The target was a putative quinol monooxygenase from Vibrio, or possibly one domain of it. The binding site combined a helical face, the adjoining loop and a stretch of beta strands.

The target sequence was: MSKVILQGHILVPDNDLEAVTQALVVHKELTLEEPGCIVFRVSQSSLQPNRFEVYEEFTSREAFEAHQQRVKTSE

The starting binder was a 116-residue nanobody: QVQLVESGGGLVQPRGSLRLSCAASGFTSKITTMSWYRQAPGKEREMVSTINYIRDKPNYSDSVKGRFTISRDNAKNTVYLHMNSLKPEDTAVYYCNAQYLLKEPWGQGTQVTVSS

Modelled complex:
Amino acid sequence: MSKVILQGHILVPDNDLEAVTQALVVHKELTLEEPGCIVFRVSQSSLQPNRFEVYEEFTSREAFEAHQQRVKTSE
Amino acid sequence: QVQLVESGGGLVQPRGSLRLSCAASGFTSKITTMSWYRQAPGKEREMVSTINYIRDKPNYSDSVKGRFTISRDNAKNTVYLHMNSLKPEDTAVYYCNAQYLLKEPWGQGTQVTVSS
């Protein structure tokens, strides 16, 4: 089994910015509760307030897929 | 204002030990993750160890597994990095980092030098 690493960013429209920002704080906490989550970093860019940097590590592909399933069912 | 202050760096012989501390202050919400990173001259900053505060779960880079231990003292709002069996390649500036809301505050760093 190999660790899964994901890195990227989210661009959020101005109309959604406040709501998405609050949701991301909750999403980060829920993800850190998952047994297979090693790292979950989400930070808002100081230069581009609509841009959020994301970096994730999970213990296995199975752990990452479980994470994806939880995110789908909670949307 | 939020502040992370590292201490405990210094000069040490190979196979020696050091304990780094990172004291957190000014945080009005919970910190979800604390991490140690390091940057050697001419190299990119790399993760050394992280601890998930939600699950109280540590993780380590392969280069330090079995030699370094991350721990915390919630009462003091402080995280430690216990470094054993130090090698010259561990020489770097060590930085503390926190995940706090959607921000990633950093400390100013503490120098660790392992000389032959």
């Amino acid at each position: 089994m190999s660790k899964v690493i994901l890195q990227g960013h989210i661009l959020v429209p101005d109309n959604d910015l406040e709501a998405v920002t609050q949701a991301l704080v909750v999403h980060k906490e829920l993800t850190l509760e998952e047994p297979g989550c090693i790292v979950f970093r989400v930070s808002q860019s100081s230069l581009q307030p609509n841009r959020f940097e994301v970096y994730e590590e999970f213990t296995s592909r199975e752990a990452f897929e479980a994470h994806q399933q939880r995110v789908k069912t909670s949307e | 204002q939020v502040q992370l202050v590292e201490s405990g760096g210094g000069l040490v012989q190979p196979r020696g030990s050091l304990r780094l501390s990172c004291a957190a202050s000014g945080f009005t919400s919970k910190i979800t993750t604390m991490s140690w990173y390091r940057q050697a001259p001419g190299k990119e900053r790399e993760m050394v160890s992280t601890i998930n505060y939600i699950r109280d779960k540590p993780n380590y880079s392969d280069s330090v597994k079995g030699r370094f231990t991350i721990s915390r003292d919630n009462a003091k709002n402080t995280v430690y990095l216990h470094m054993n069996s130090l090698k010259p390649e561990d020489t770097a500036v060590y930085y503390c980092n926190a995940q706090y809301l959607l921000k990633e505050p950093w400390g100013q760093g503490t120098q660790v030098t392992v000389s032959s």

Residues are numbered sequentially along each chain, not by an antibody scheme. Every structure and binding effect here was computed, not measured.

At the outset, the binder's CDR1 and CDR2 loops lay around the target's Leu32 and Glu33, at the end of the helix. CDR3 reached from the target's helical Lys28 across to its strand residues Arg41 to Gln44. Each trial altered the best binder so far, which I will call the parent.

The first trial put leucine in place of Thr33, a CDR1 residue that grazed the target's Leu32. With this substitution, the binder was predicted to bind worse, and we kept the parent. The model could not place the variant reliably; perhaps there was too little room for a longer side chain.

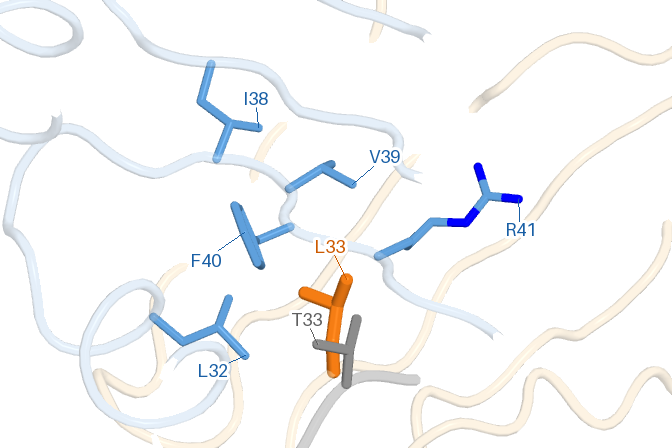
Leucine in place of Thr33 near the target's Leu32 and Ile38 to Arg41, with the old side chain gray, the new one orange and target residues blue. Only one of the repeated predictions is pictured each time, with dashes for its possible hydrogen bonds; the description keeps to bonds found in a majority of the models.

Next came valine in place of Thr50, in CDR2, which lightly touched the target's Ile38 and Val39. The modelled interaction kept about the parent's strength, so the parent stayed. Valine, nearly threonine's shape, made the same light contacts, suggesting that the hydroxyl mattered little.

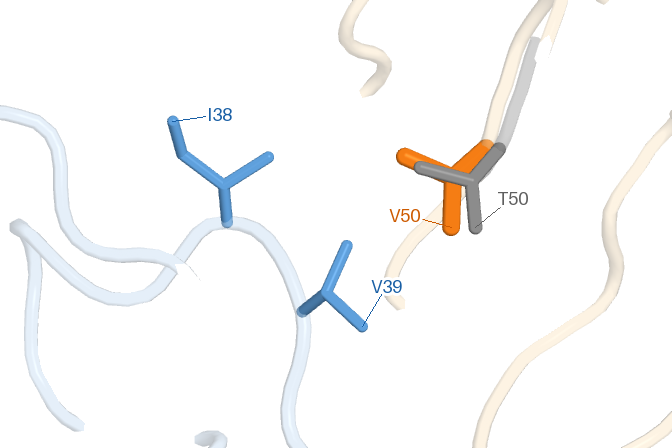
Valine in place of Thr50, with the target's Ile38 and Val39.

Trial three combined valine in place of Thr50 with two CDR3 substitutions, leucine in place of Asn97 and valine in place of Leu102. Asn97 had no lasting contact. Leu102 lay against the target's Thr21, Leu24, Val25, Val42 and Phe52, and paired backbone to backbone with its Gln44. Taken together, these appeared to favor predicted binding, and the variant became the parent.

Leu97 now rested on the target's Arg41, while Val102 retained Thr21, Phe52 and the backbone pairing. The binder's Leu101 picked up the target's Val25, and Gln99 traded its hydrogen bond to the target's Lys28 for one to the Val42 backbone. CDR3 may have settled better along the strand, but no single substitution could take the credit.

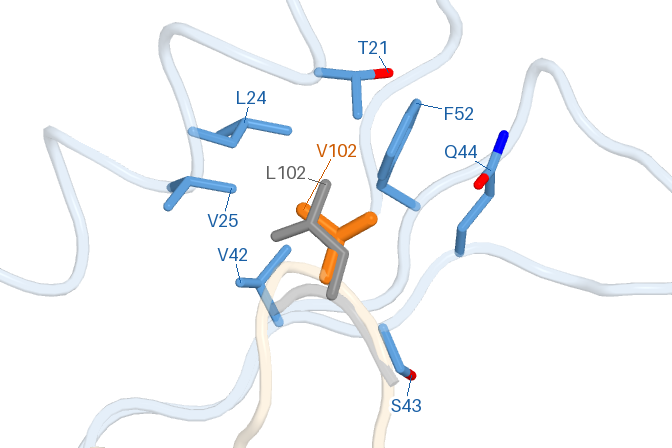
Valine in place of Leu102, with the target's Thr21, Leu24, Val25, Val42 to Gln44 and Phe52.

Trial four put phenylalanine in place of Ile54, which sat in CDR2 against the target's Leu32 and Glu33. The binder was expected to bind less well, and the parent stood. The ring added contact with the target's Glu29, but the binder's Arg55 lost Leu32, so the bulk may have displaced a neighbor.

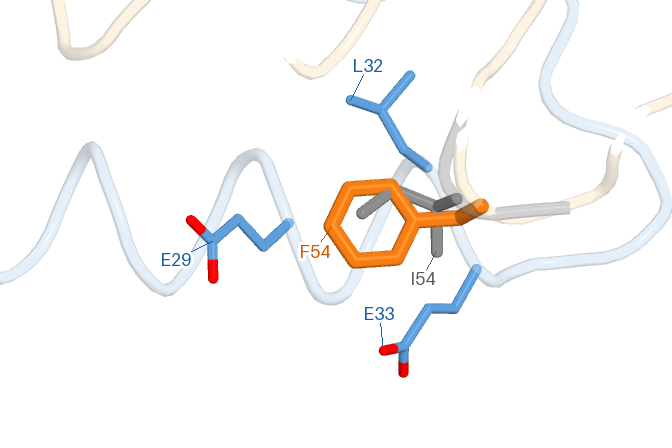
Phenylalanine in place of Ile54, with the target's Glu29, Leu32 and Glu33.

Trial five had serine in place of Thr32, phenylalanine in place of Ile54 and proline in place of Arg55. Thr32 brushed the target's Lys28, Glu29 and Leu32; Ile54 and Arg55 covered its Leu32 and Glu33, with Arg55 extending to Pro35. The computed interaction lost strength, and we kept the parent. Both new CDR2 residues lost Leu32, and the binder's Lys30 lost its salt bridge to the target's Glu29. New hydrogen bonds from the binder's Lys57 to the target's backbone apparently did not compensate.

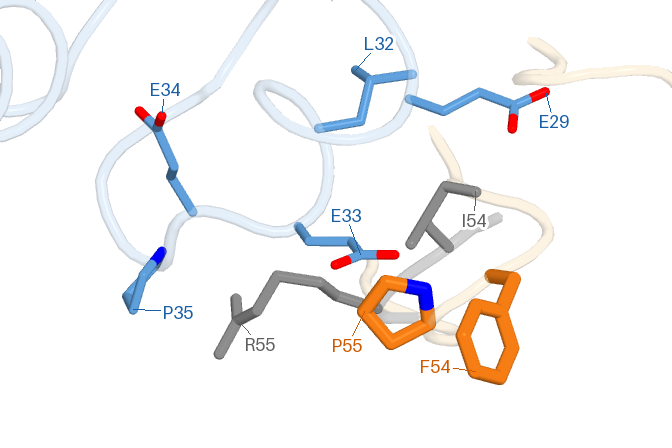
Proline in place of Arg55 and phenylalanine in place of Ile54, with the target's Glu29 and Leu32 to Pro35.

Trial six brought valine in place of Arg55, isoleucine in place of Leu101 and threonine in place of Lys103. Arg55 spanned the target's Leu32, Glu33 and Pro35; Leu101 touched its Val25 and bonded through the backbone to Lys28; Lys103 skimmed its Val42. The set appeared to disfavor predicted binding and was dropped. Val55 reached only Glu33, Ile101 lost Val25, and the binder's Lys30 salt bridge disappeared again. Those losses probably outweighed new hydrogen bonds elsewhere.

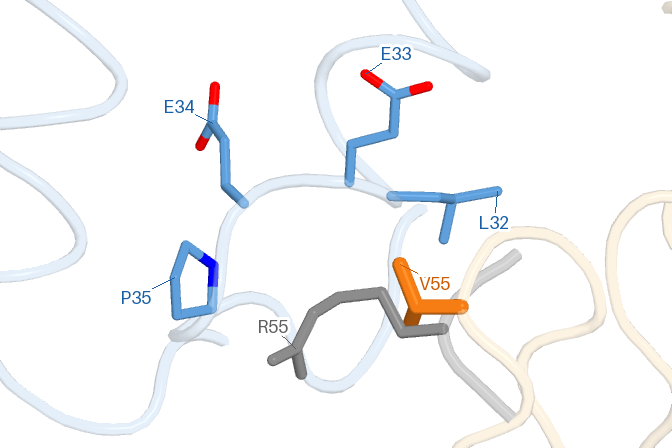
Valine in place of Arg55, with the target's Leu32 to Pro35.

Trial seven used tyrosine in place of Arg55, isoleucine in place of Leu97 and asparagine in place of Gln99. Arg55 lay over the target's helix end, Leu97 and Gln99 met its Arg41, and Gln99 also bonded to its Val42 backbone. The binder was predicted to bind far worse, leaving the parent unchanged. No dependable arrangement emerged, so the responsible substitution remained unknown.

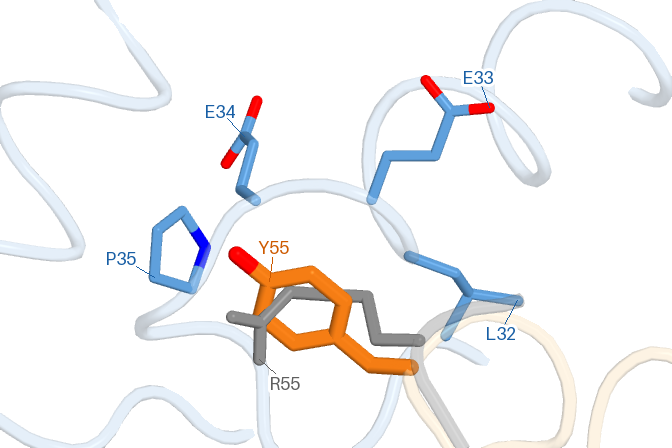
Tyrosine in place of Arg55, with the target's Leu32 to Pro35.

Trial eight put serine in place of Asn59, a CDR2 residue resting on the target's Ile38. The modelled interaction roughly matched the parent's, and the parent stayed. The shorter serine only grazed Ile38, so that contact probably contributed little.

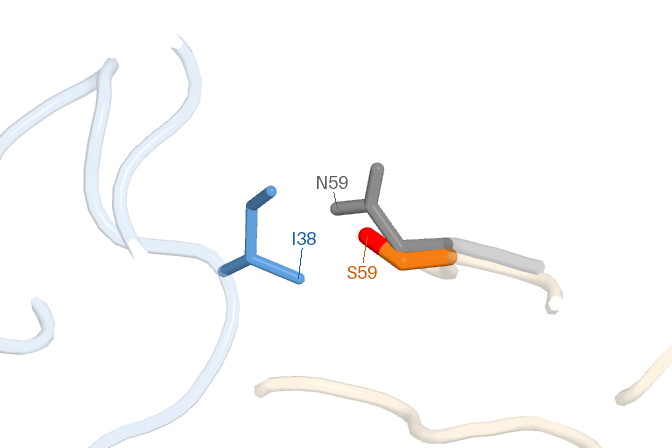
Serine in place of Asn59, with the target's Ile38.

Then came serine in place of Tyr100, in CDR3, which had only a glancing contact with the target's Lys28. On its own, this appeared to strongly disfavor predicted binding, and it was discarded. The variant had no well-defined binding position. So faint a contact did not explain the result; the ring may have supported the loop's shape.

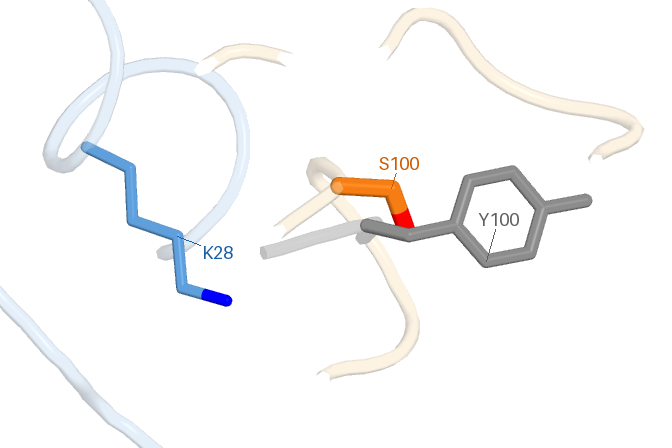
Serine in place of Tyr100, with the target's Lys28.

Trial ten combined aspartate in place of Thr32, phenylalanine in place of Arg55 and isoleucine in place of Leu101. The old residues respectively skirted the target's Lys28, Glu29 and Leu32, covered its helix end, and held its Val25 and Lys28. The binder was expected to bind much worse, so the parent remained. The complex could not be modelled with confidence. Added negative charge near the target's Glu29 was one possible cause among several.

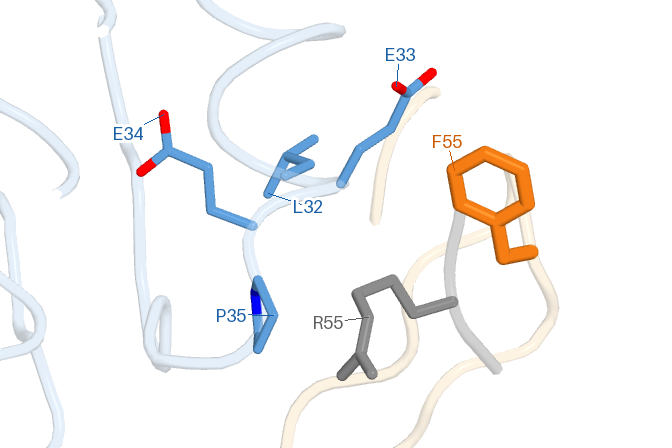
Phenylalanine in place of Arg55, with the target's Leu32 to Pro35.

Trial eleven put arginine in place of Lys30, the CDR1 residue salt-bridged to the target's Glu29. The computed interaction held about the same strength, and we stayed with the parent. Arginine kept the charge but hardly met Glu29, suggesting that this bridge was dispensable.

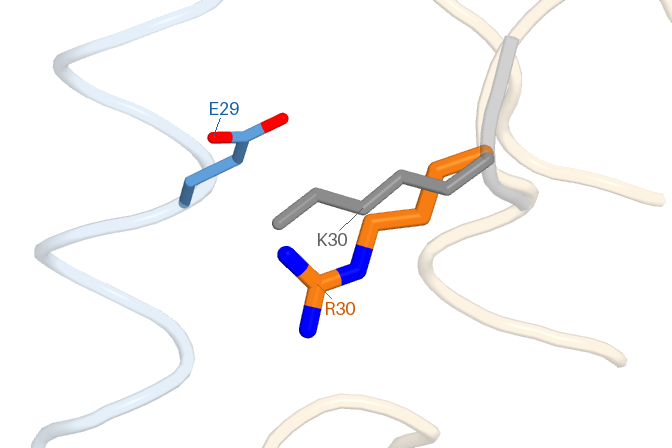
Arginine in place of Lys30, with the target's Glu29.

Trial twelve put leucine in place of Gln99, which leaned on the target's Arg41 and hydrogen-bonded to its Val42 backbone. Alone, this appeared to disfavor predicted binding heavily, and it was not kept. Leucine lay against the target's Lys28 instead, and the binder's Val102 lost the target's Thr21. A hydrocarbon side chain cannot make glutamine's hydrogen bonds, which likely anchored CDR3.

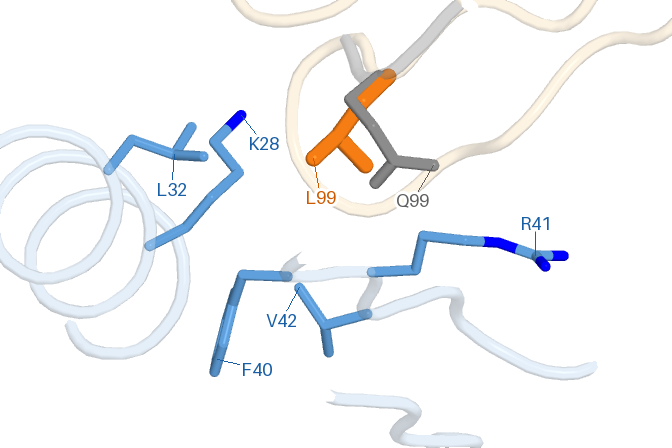
Leucine in place of Gln99, with the target's Lys28, Leu32 and Phe40 to Val42.

Trial thirteen put threonine in place of Leu97, which rested on the target's Arg41. The binder was predicted to bind better, and this became the parent. Threonine had no persistent target contact, and the binder's Glu104 lost some packing. However, Gln99 regained its hydrogen bond to the target's Lys28 and nestled against it. The benefit may have been indirect, with a smaller neighbor letting Gln99 bridge helix and strand.

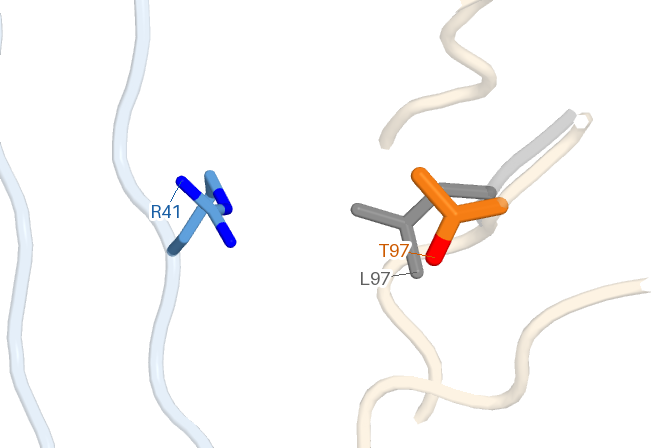
Threonine in place of Leu97, with the target's Arg41.

Next was aspartate in place of Glu104, the CDR3 residue salt-bridged to the target's Arg41. The modelled interaction lost strength against the parent, which we retained. Aspartate kept the bridge and added a hydrogen bond to the target's Ser43, while the binder's Thr97 bonded to Arg41. Gln99 lost its packing against the target's Lys28, but the contacts gave no clear explanation.

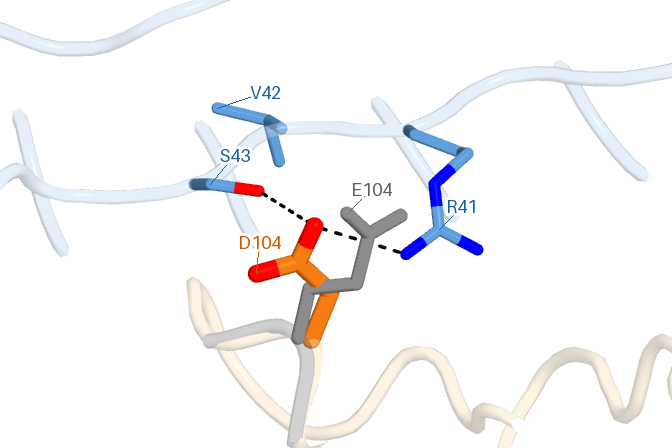
Aspartate in place of Glu104, with the target's Arg41, Val42 and Ser43.

Trial fifteen had leucine in place of Gln99, phenylalanine in place of Tyr100 and glycine in place of Val102. Gln99 linked the target's Lys28, Arg41 and Val42; Tyr100 brushed its Lys28; Val102 met its Thr21, Val42, Gln44 and Phe52. Together they appeared to sharply disfavor predicted binding, and the parent stood. No trustworthy complex formed in the model. Leu99 had already fared badly alone, and glycine could have added flexibility while removing hydrophobic contact.

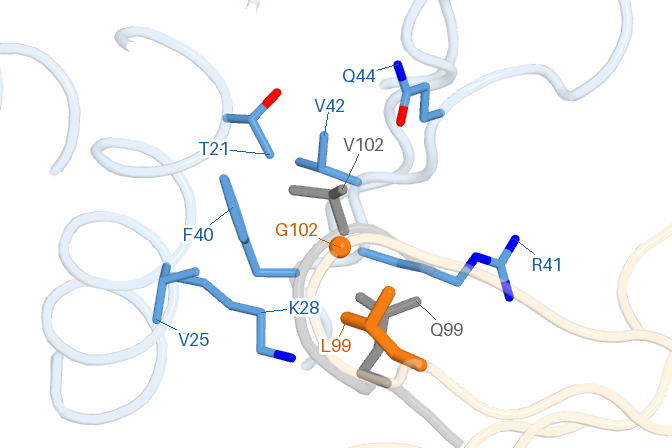
Glycine in place of Val102 and leucine in place of Gln99, with the target's Thr21, Val25, Lys28, Phe40 to Val42 and Gln44.

Trial sixteen put arginine in place of Glu104, the partner of the target's Arg41. The binder was expected to bind far worse, and the substitution was dropped. Its placement became uncertain, probably because an attractive charge pair had turned into a repulsive one.

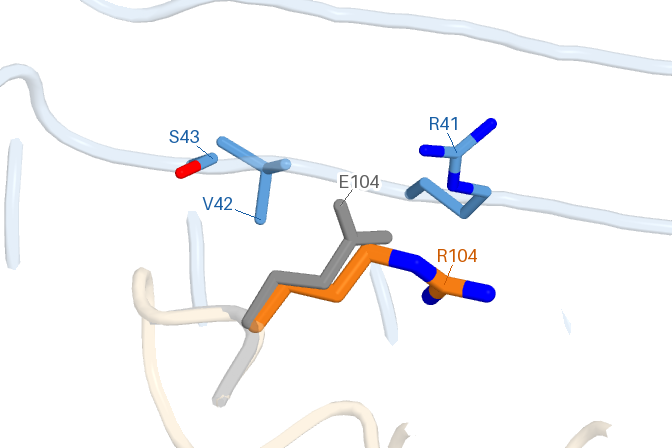
Arginine in place of Glu104, laid onto the parent's pose, with the target's Arg41, Val42 and Ser43.

Trial seventeen put glutamine in place of Thr32, which by now lay against the target's Lys28. The computed interaction gained strength, making this the parent. Glutamine hydrogen-bonded to Lys28 and contacted both it and the target's Leu32, while the binder's Thr33 also settled on Leu32. The longer side chain seemed to suit a spot offering both a charged amine and greasy surface.

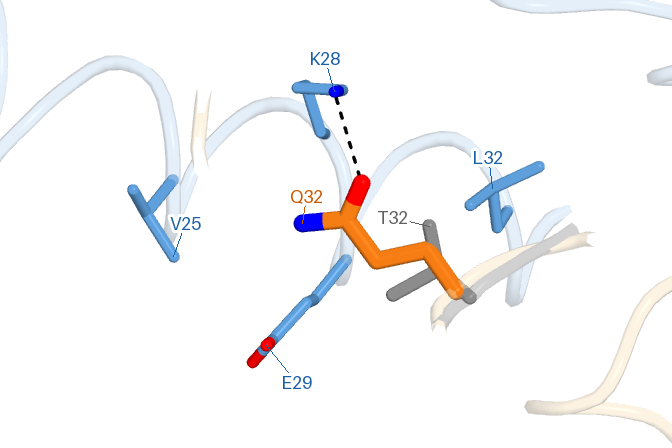
Glutamine in place of Thr32, with the target's Val25, Lys28, Glu29 and Leu32.

Trial eighteen combined arginine in place of Thr33, valine in place of Ile54 and methionine in place of Glu104. Thr33 and Ile54 shared the target's Leu32, Ile54 also met its Glu29 and Glu33, and Glu104 paired with its Arg41. The combination appeared to greatly disfavor predicted binding and was set aside. No reliable binding geometry was found. Crowding at the binder's position 33 and loss of the salt bridge were both plausible causes.

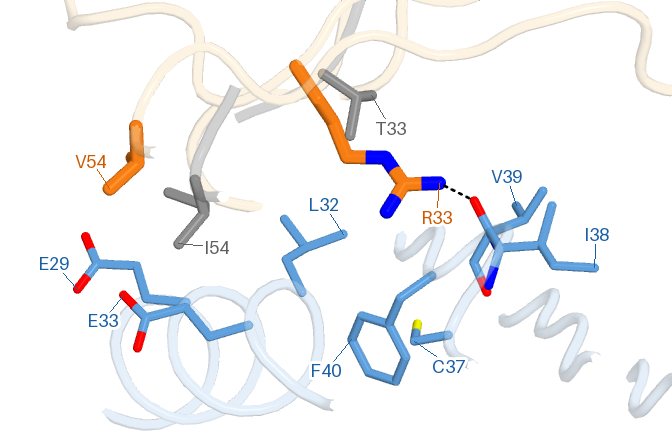
Arginine in place of Thr33 and valine in place of Ile54, with the target's Glu29, Leu32, Glu33 and Cys37 to Phe40.

Trial nineteen again put aspartate in place of Glu104, still paired with the target's Arg41 in the newer parent. The binder was predicted to bind worse, and the parent stayed. Aspartate once more kept the salt bridge and bonded to the target's Ser43. The contacts did not explain the loss, though the shorter reach may have strained the loop.

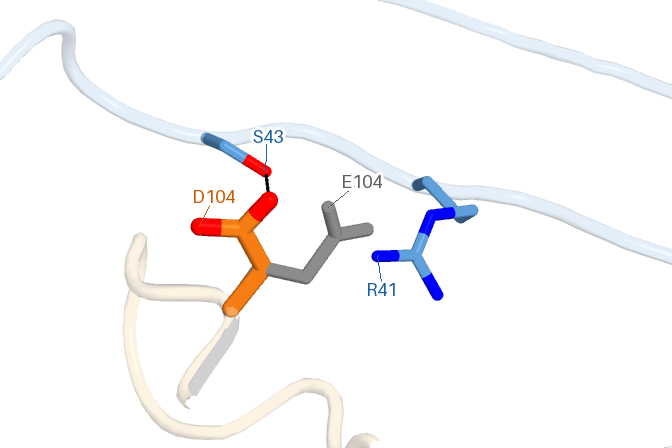
Aspartate in place of Glu104, with the target's Arg41 and Ser43.

The best design overall came from trial seventeen, carrying Gln32, Val50, Thr97 and Val102. It was predicted to bind far better than the starting nanobody, with a confidently modelled interface.

Its sequence was: QVQLVESGGGLVQPRGSLRLSCAASGFTSKIQTMSWYRQAPGKEREMVSVINYIRDKPNYSDSVKGRFTISRDNAKNTVYLHMNSLKPEDTAVYYCTAQYLVKEPWGQGTQVTVSS

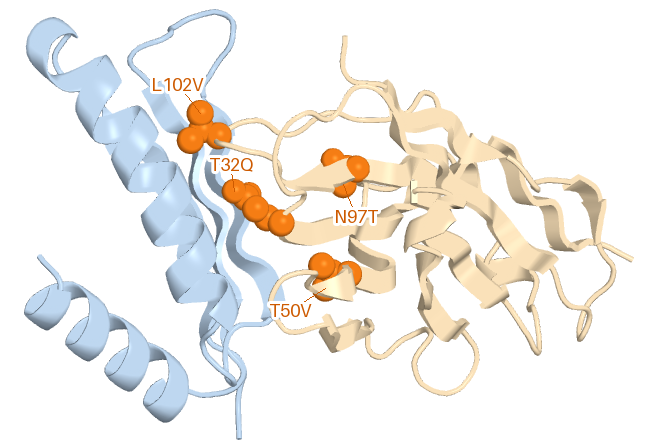
The whole final complex, target pale blue and binder pale orange, with side chains that differ from the start as orange spheres.

So what did this target want from a binder? The predictions favored glutamines at binder positions 32 and 99, both hydrogen-bonding to the target's Lys28, with Gln99 also tying into the Val42 backbone. They favored an acid facing the target's Arg41, and glutamate over aspartate at binder position 104. The binder's Leu101 and Val102 supplied hydrophobic contact to the patch formed by the target's Thr21, Leu24, Val25 and Phe52, with Val102 pairing to the Gln44 backbone.

Around the target's Leu32, the preferred design kept the binder's small Thr33, aliphatic Ile54 and long Arg55, although Arg55 was never changed alone. Within the binder's CDR3, threonine beat leucine at 97, and Tyr100 was worth keeping despite its slight contact. Binder positions 30, 50 and 59 tolerated conservative substitutions. The predictions argued against extra bulk at binder positions 33 and 54, a nonpolar residue at 99, a small one at 100, and positive charge opposite the target's Arg41.